How can a small protein grip a surface that is oily in one place and charged in the next? The nucleoid-associated protein EI71_01369, from the Terrabacteria group, posed this problem with helices that mix methionine and leucine with glutamine and glutamate. Covering nonpolar side chains is generally favorable, but covering polar ones strips away water that a partner must somehow replace.

The target sequence: MNQQQMMRLKKMQKQMMEAQEKLESTVFTGTAGGGVVTVEVKGSHEVVSVTVDPEAAADDLEMVQDMIVLALNDANKKIEAESQKLLGGFGGMGFGF

The starting design, a 63-residue minibinder with two helices: SNSEGMDDEELKEVIKEFLELFRERVKGIRKAGAKYGLSSETVKSKHRAANTDFFDAVIDLLN

Predicted complex (target, then binder):
């Protein structure tokens, strides 16, 4: 591998690292039950908040617990989709090569 | 020789193959983080290691 190719590879490494750091700090929203449960999760998987309709919590706690799982799964699907979109951008181009 | 005179198109094909492996590893890290409740620091650390391993693997293949 020549020196110019090595420099292009290192530039790609930096760009991928920066994109990953941005994703890690991005907040994604997951919901369940038509908005009965809302969660906010960062791309690093840090859970920022869980909001639950208090009437639903008083009425059926087990159903609310199931909705929290669904909302977290919804947020995680969005995180995965965004991650794959970012990585696809690096693979689809003559990116410095 | 595989290690010398590799043109840009050959290098792009190598990178594409390793990039697919990297994408699968990142997906696996997220699934594990969600399934096992890994801390955000652990997830970040695994992502950084994946990036380093990807570029080291490409460089090692070409040496």
């Amino acid at each position: 591998m020549n020196q110019q190719q090595m420099m292009r590879l290192k530039k790609m490494q930096k760009q991928m690292m920066e994109a990953q750091e941005k994703l890690e700090s991005t907040v994604f929203t997951g919901t369940a039950g038509g908005g009965v449960v809302t969660v906010e999760v960062k791309g690093s998987h840090e859970v920022v908040s869980v909001t639950v309709d208090p009437e639903a919590a008083a009425d059926d706690l087990e159903m609310v617990q199931d909705m929290i799982v669904l909302a977290l799964n919804d947020a995680n699907k969005k995180i995965e989709a965004e991650s794959q979109k970012l990585l696809g951008g690096f693979g689809g181009m003559g990116f410095g090569f | 020789s595989n290690s010398e005179g590799m043109d840009d198109e050959e290098l792009k094909e190598v990178i594409k193959e390793f990039l697919e492996l990297f994408r699968e590893r990142v997906k696996g890290i997220r699934k594990a983080g969600a399934k096992y409740g890994l801390s955000s620091e652990t997830v970040k650390s695994k992502h950084r290691a994946a990036n380093t391993d990807f570029f080291d693997a490409v460089i090692d293949l070409l040496n």

All structures and binding effects described here were predicted by computation, and none is an experimental finding. In each round, a variant carrying one or two replacements was ranked against the parent sequence, meaning the best design up to that point. Replacements always refer to the binder.

In round 1, the R48E/N51S variant had a weakened predicted interaction with the target. On the binder's second helix, R48 had formed a salt bridge with target E24, and both R48 and N51 had rested against target M17. The variant could not be placed reliably. Repulsion between the new glutamate and target E24 was a plausible cause, although its effect could not be separated from that of N51S.

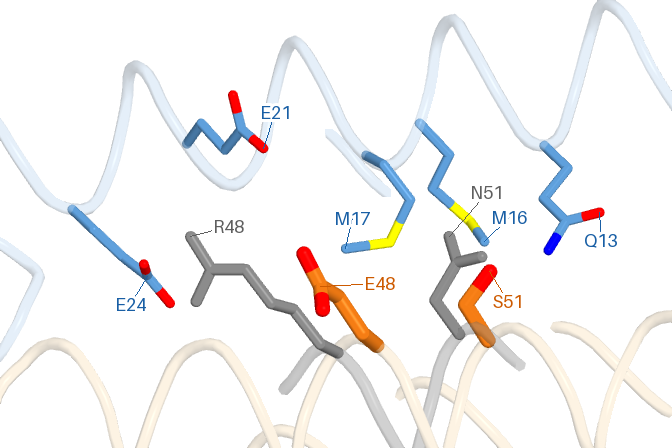
R48E/N51S near target M17, E21 and E24, with old side chains in gray, new ones in orange and target residues in blue. These views use one predicted model apiece and draw its polar contacts as dashes; the text counts only contacts that most of the models share.

Modeling in round 2 suggested that R23F/K27F loosened binding. On the binder's first helix, R23 had hydrogen-bonded to target Q84 and touched target L87, while K27 had lain against target E80. No dependable arrangement emerged for the variant, so a mismatch between the aromatic rings and this partly polar patch remained an inference.

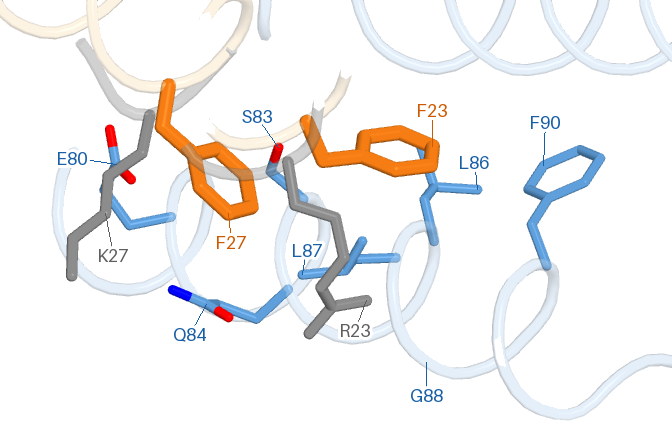
R23F/K27F with target E80, Q84 and L87.

Round 3 compared R30K/K44T with the parent sequence, and the better predicted binder was the parent. Binder R30 had contacted target I79 and paired with target E80, while binder K44 had met target E24 and S44. Lysine keeps arginine's charge but lacks its broad hydrogen-bonding group, and threonine is short and neutral. Either could have mattered, as the variant's placement was uncertain.

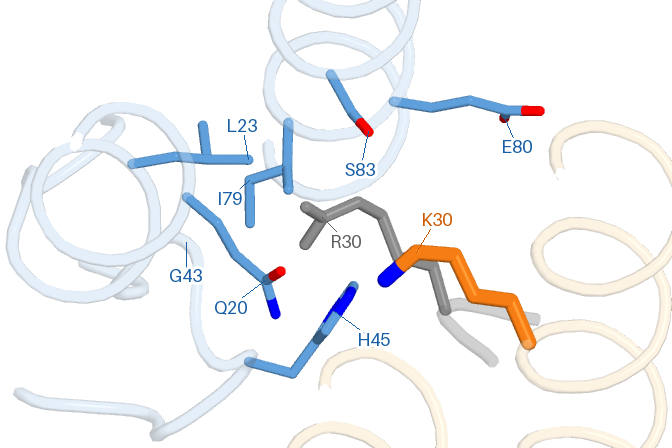
R30K with target H45, I79 and E80.

For R23Q, in round 4, predicted binding was steady. Glutamine still touched target L87, but the hydrogen bonds to target Q84 disappeared, as did the packing of binder R30 against target E80. Those hydrogen bonds apparently contributed little, perhaps because water could satisfy the same groups. Ties, like losses, were not carried forward.

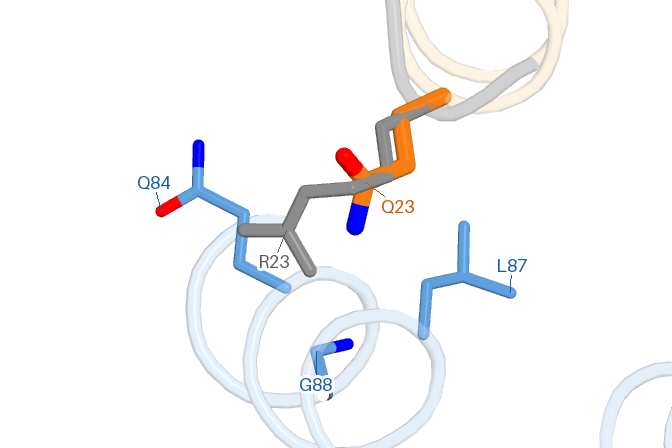
R23Q beside target Q84, L87 and G88.

In round 5, L11Y/K44N seemed to leave modeled complex formation unaffected. Tyrosine kept the leucine's contacts with target M1 and Q5, lost target F97 and added a hydrogen bond to the Q5 backbone. The shorter asparagine at position 44 reached target E24 but no longer target S44. These changes may have offset one another, or each may have been minor.

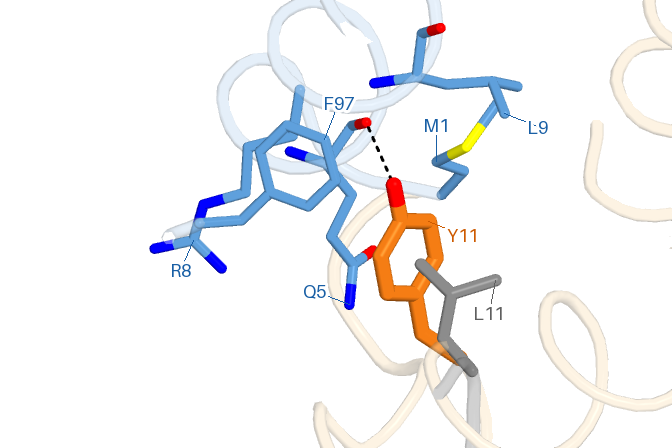
L11Y among target M1, Q5 and F97.

In the D8E/F54D variant of round 6, the computed interaction was weakened. Binder D8 had made a hydrogen bond to target Q5 and a salt bridge with target R8, and binder F54 had leaned on target M16. Putting a carboxylate beside methionine looked more disruptive than lengthening an existing acid, but there was no trustworthy structure or single replacement to confirm this.

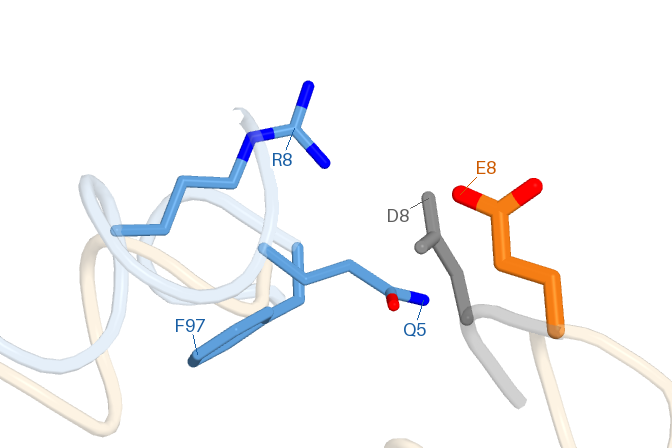
D8E near target Q5, R8 and F97, with the variant laid onto the earlier design's pose.

The modeled complex in round 7 suggested that R23M/K44R did not appreciably change binding. Methionine gave up the hydrogen bonds to target Q84 and lay along target Q84, L87 and G88, while arginine at position 44 kept only the contact with target E24. Elsewhere, binder L11 and F22 lost touch with target M1 and L87, respectively. The rearrangement brought no net advantage.

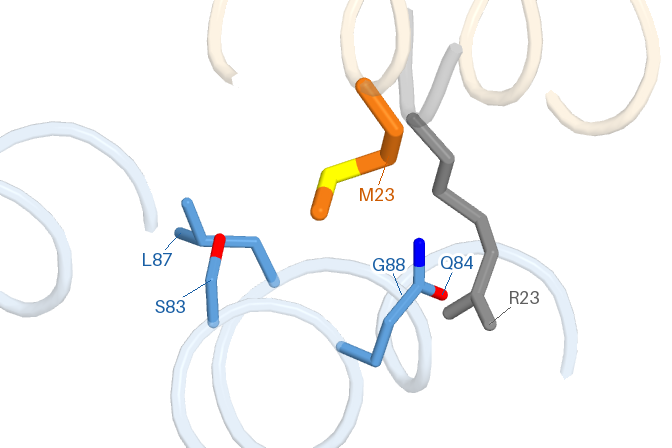
R23M alongside target Q84, L87 and G88.

Between the parent sequence and G33A, in round 8, the better predicted binder was the variant. Glycine had made no consistent contact, whereas the alanine methyl group met target H45. Alanine also favors a helix more than glycine does, so it may have both filled a small gap and steadied the binder's first helix. G33A became part of the parent sequence.

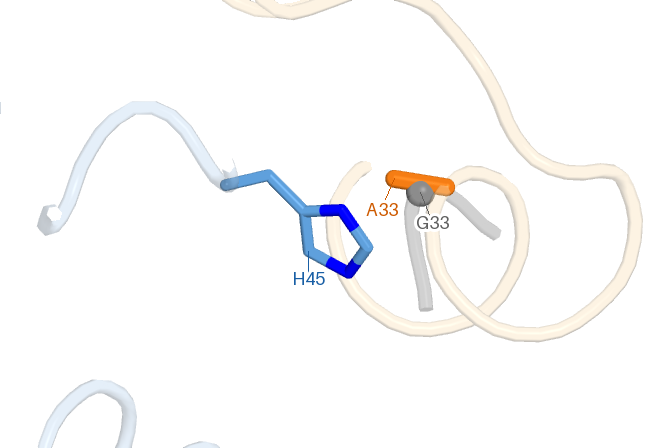
G33A next to target H45.

For I15V/R48V, in round 9, binding was expected to hold level. Binder I15 had touched target L9 and M12, and valine reached only M12. At position 48, valine kept the contact with target M17 but gave up the salt bridge to target E24, which gained a hydrogen bond from binder H47. That salt bridge therefore appeared dispensable in this setting.

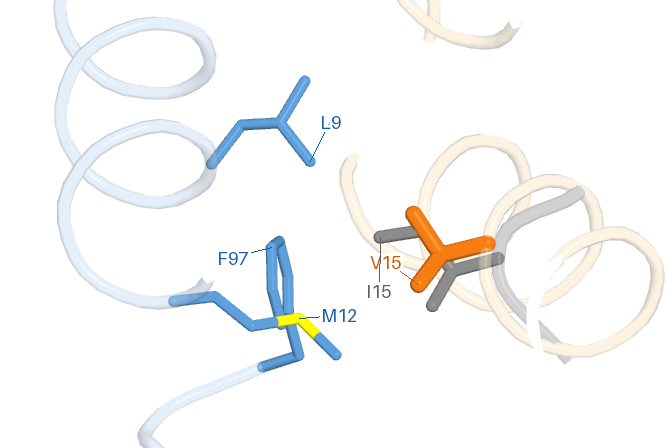
I15V with target L9, M12 and F97.

Relative to the parent sequence, A33Y seemed to disfavor modeled complex formation in round 10. Tyrosine touched target H45 as alanine had, and binder V43 joined it there, but binder H47 lost its hydrogen bond to target Q20. Since alanine outranked both glycine and tyrosine, the site probably suited a small side chain, with a large ring disturbing the neighboring fit.

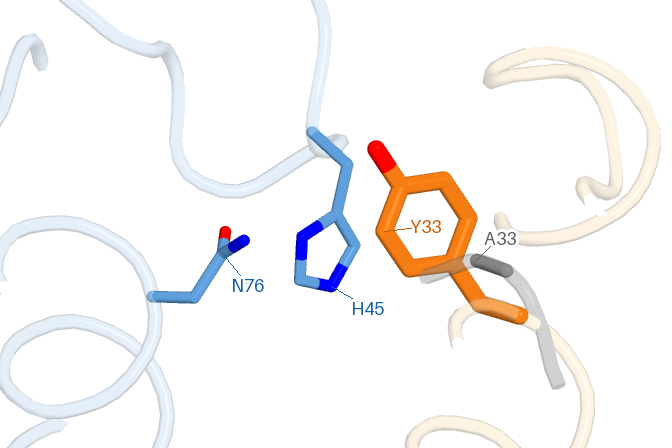
A33Y near target H45 and N76.

In round 11, the R23Y/I59V variant was predicted to interact more weakly. Tyrosine kept a hydrogen bond to target Q84, though not the one to its backbone. Valine at position 59 held target M6 but lost target L9, and binder F55 shifted from target M12 and M16 toward target K10. Poorer nonpolar packing was a reasonable explanation, though neither replacement was tested alone.

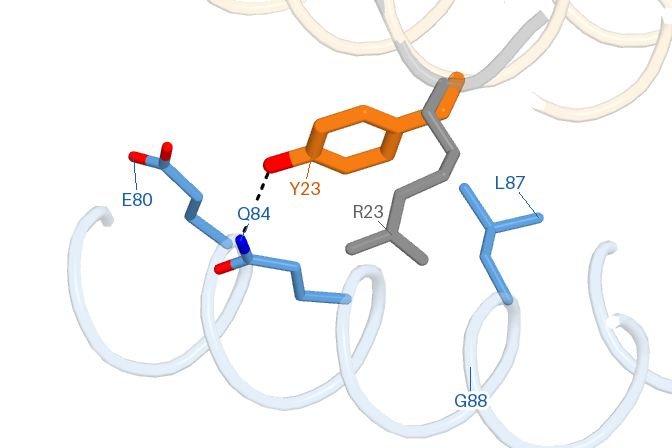
R23Y with target E80, Q84 and L87.

The model for round 12 suggested that K44N/T52S loosened binding. Asparagine hydrogen-bonded to target E24 but lost the lysine's contact with target S44, and the salt bridge from binder R48 to E24 vanished. Position 52 only grazed target Q13 before and after. Because K44N had been tolerated in round 5, the cost may have depended on T52S or on the surrounding sequence.

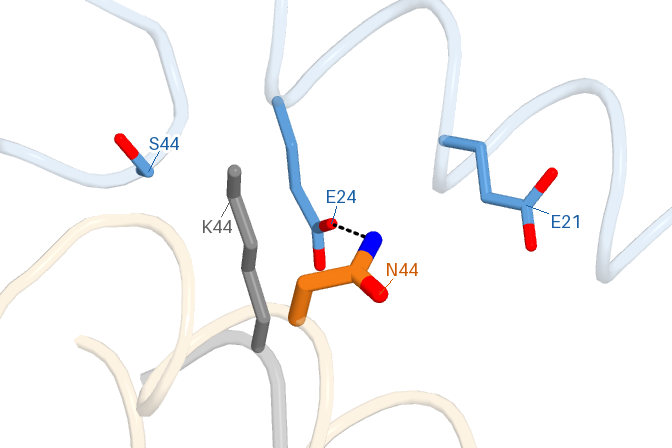
K44N near target E21, E24 and S44.

Of R48Y and the parent sequence, in round 13, the parent was computed to bind better. Tyrosine stayed against target M17 and exchanged the salt bridge with target E24 for a hydrogen bond to target E21. Binder S40 and K44 lost contacts with target E46 and S44, respectively. Lost charge alone was an incomplete explanation, given the tolerated valine of round 9, so the ring's bulk may have contributed.

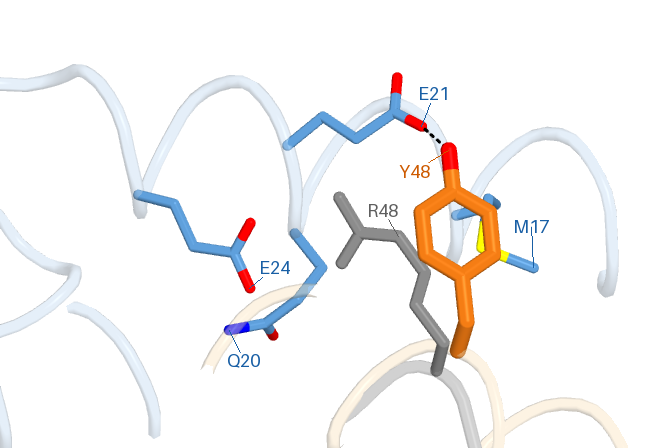
R48Y with target M17, E21 and E24.

For L11K/R23M, in round 14, predicted binding was much higher. Position 11 left target M1 and Q5 for target F97, and methionine again traded hydrogen bonds for packing along target Q84, L87 and G88. Binder M6 and D8 released their polar links to target Q5 and R8, while binder F54 gained target F95 and binder H47 hydrogen-bonded to target E24.

R23M had brought no gain alongside K44R, which pointed to L11K or to the combination in this background. One interpretation was that the binder now engaged the target's aromatic tail more effectively. Both replacements were carried forward.

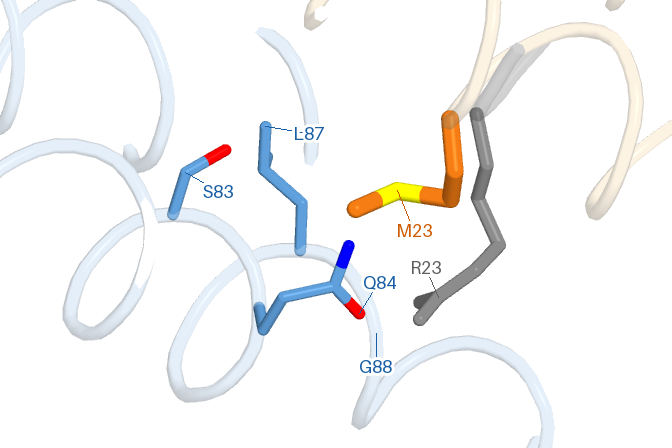
R23M with target S83, Q84, L87 and G88.

Relative to this new parent sequence, A34I/N51I seemed to favor modeled complex formation in round 15. Binder A34 had only brushed target H45 and N76, whereas isoleucine settled against N76. At position 51, isoleucine gave up a hydrogen bond to target Q13 and extended the packing from target M17 to M16 and Q20 as well. Added nonpolar surface plausibly suited the methionines, but the credit belonged to the pair, and both were kept.

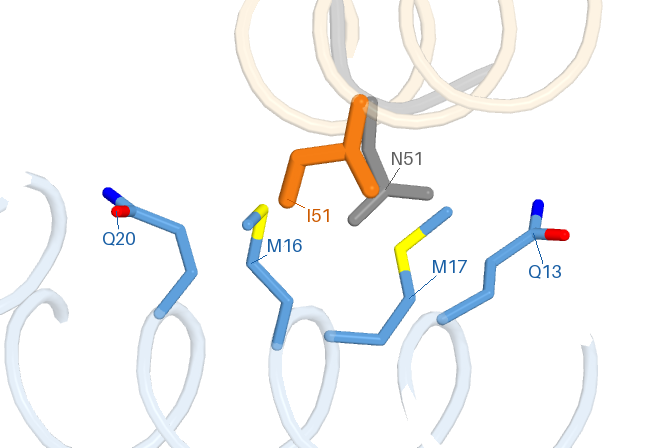
N51I among target Q13, M16, M17 and Q20.

In the F55Y/I59F variant of round 16, the predicted interaction was weakened. Binder F55 had contacted target M12, Q13, M16 and F95, whereas tyrosine sat against target L9, K10 and Q13. Phenylalanine at position 59 added target L9, and binder F54 moved from target F95 to M12 and M16. The new hydroxyl, the larger neighbor or both may have unsettled the cluster around target F95.

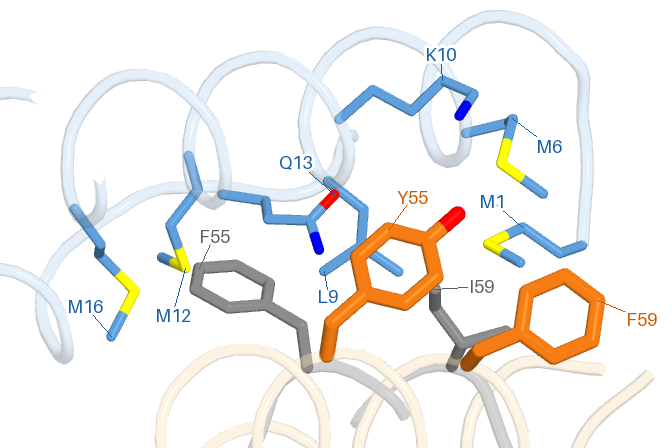
F55Y/I59F with target M6, L9, M12 and M16.

The modeled complex in round 17 suggested that R48L/V58L greatly loosened binding. Leucine at position 48 retained target M17 but lost the salt bridges that arginine had by then formed with target E21 and E24. Position 58 switched from target L9 to target F95. Losing the charge pairs and crowding the target's tail were both possible causes, but the earlier tolerance of R48V cautioned against blaming charge alone.

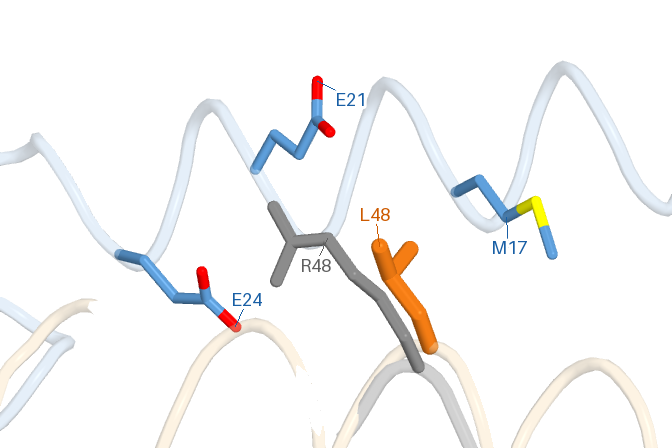
R48L near target M17, E21 and E24.

The best design overall was the round 15 variant, which carried L11K/R23M/G33A/A34I/N51I. It ranked far above the start in predicted binding, and its interface was modeled with confidence.

Its sequence: SNSEGMDDEEKKEVIKEFLELFMERVKGIRKAAIKYGLSSETVKSKHRAAITDFFDAVIDLLN

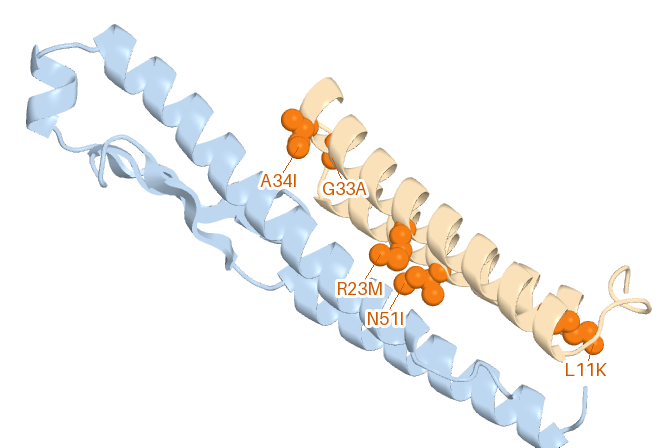
The whole final complex, with the target in pale blue, the binder in pale orange and side chains that differ from the start as orange spheres.

Taken together, the predictions favored a broad nonpolar face with polar partners beside it. On the binder's second helix, I51, F54, F55, V58, I59 and L62 covered the target's methionine-rich stretch and its tail residues F95 and F97. Binder K11, K12 and I15 met that tail too. On the first helix, F22, M23 and V26 gathered around target L87, a small alanine at position 33 suited target H45, and I34 reached target N76. Of the retained replacements, only G33A was shown to help by itself.

At the polar part of the site, the predictions favored keeping binder R30 near target E80, binder H47 hydrogen-bonded to target Q20 and E24, and the long, positive K44 and R48 of the binder near the target's E21 and E24 patch. They disfavored tyrosine at binder positions 33 and 48. On the less direct evidence of paired replacements, they also argued against acids at 48 or 54, aromatic rings at 23, and changes to the size or polarity of the side chains at 55, 58 and 59.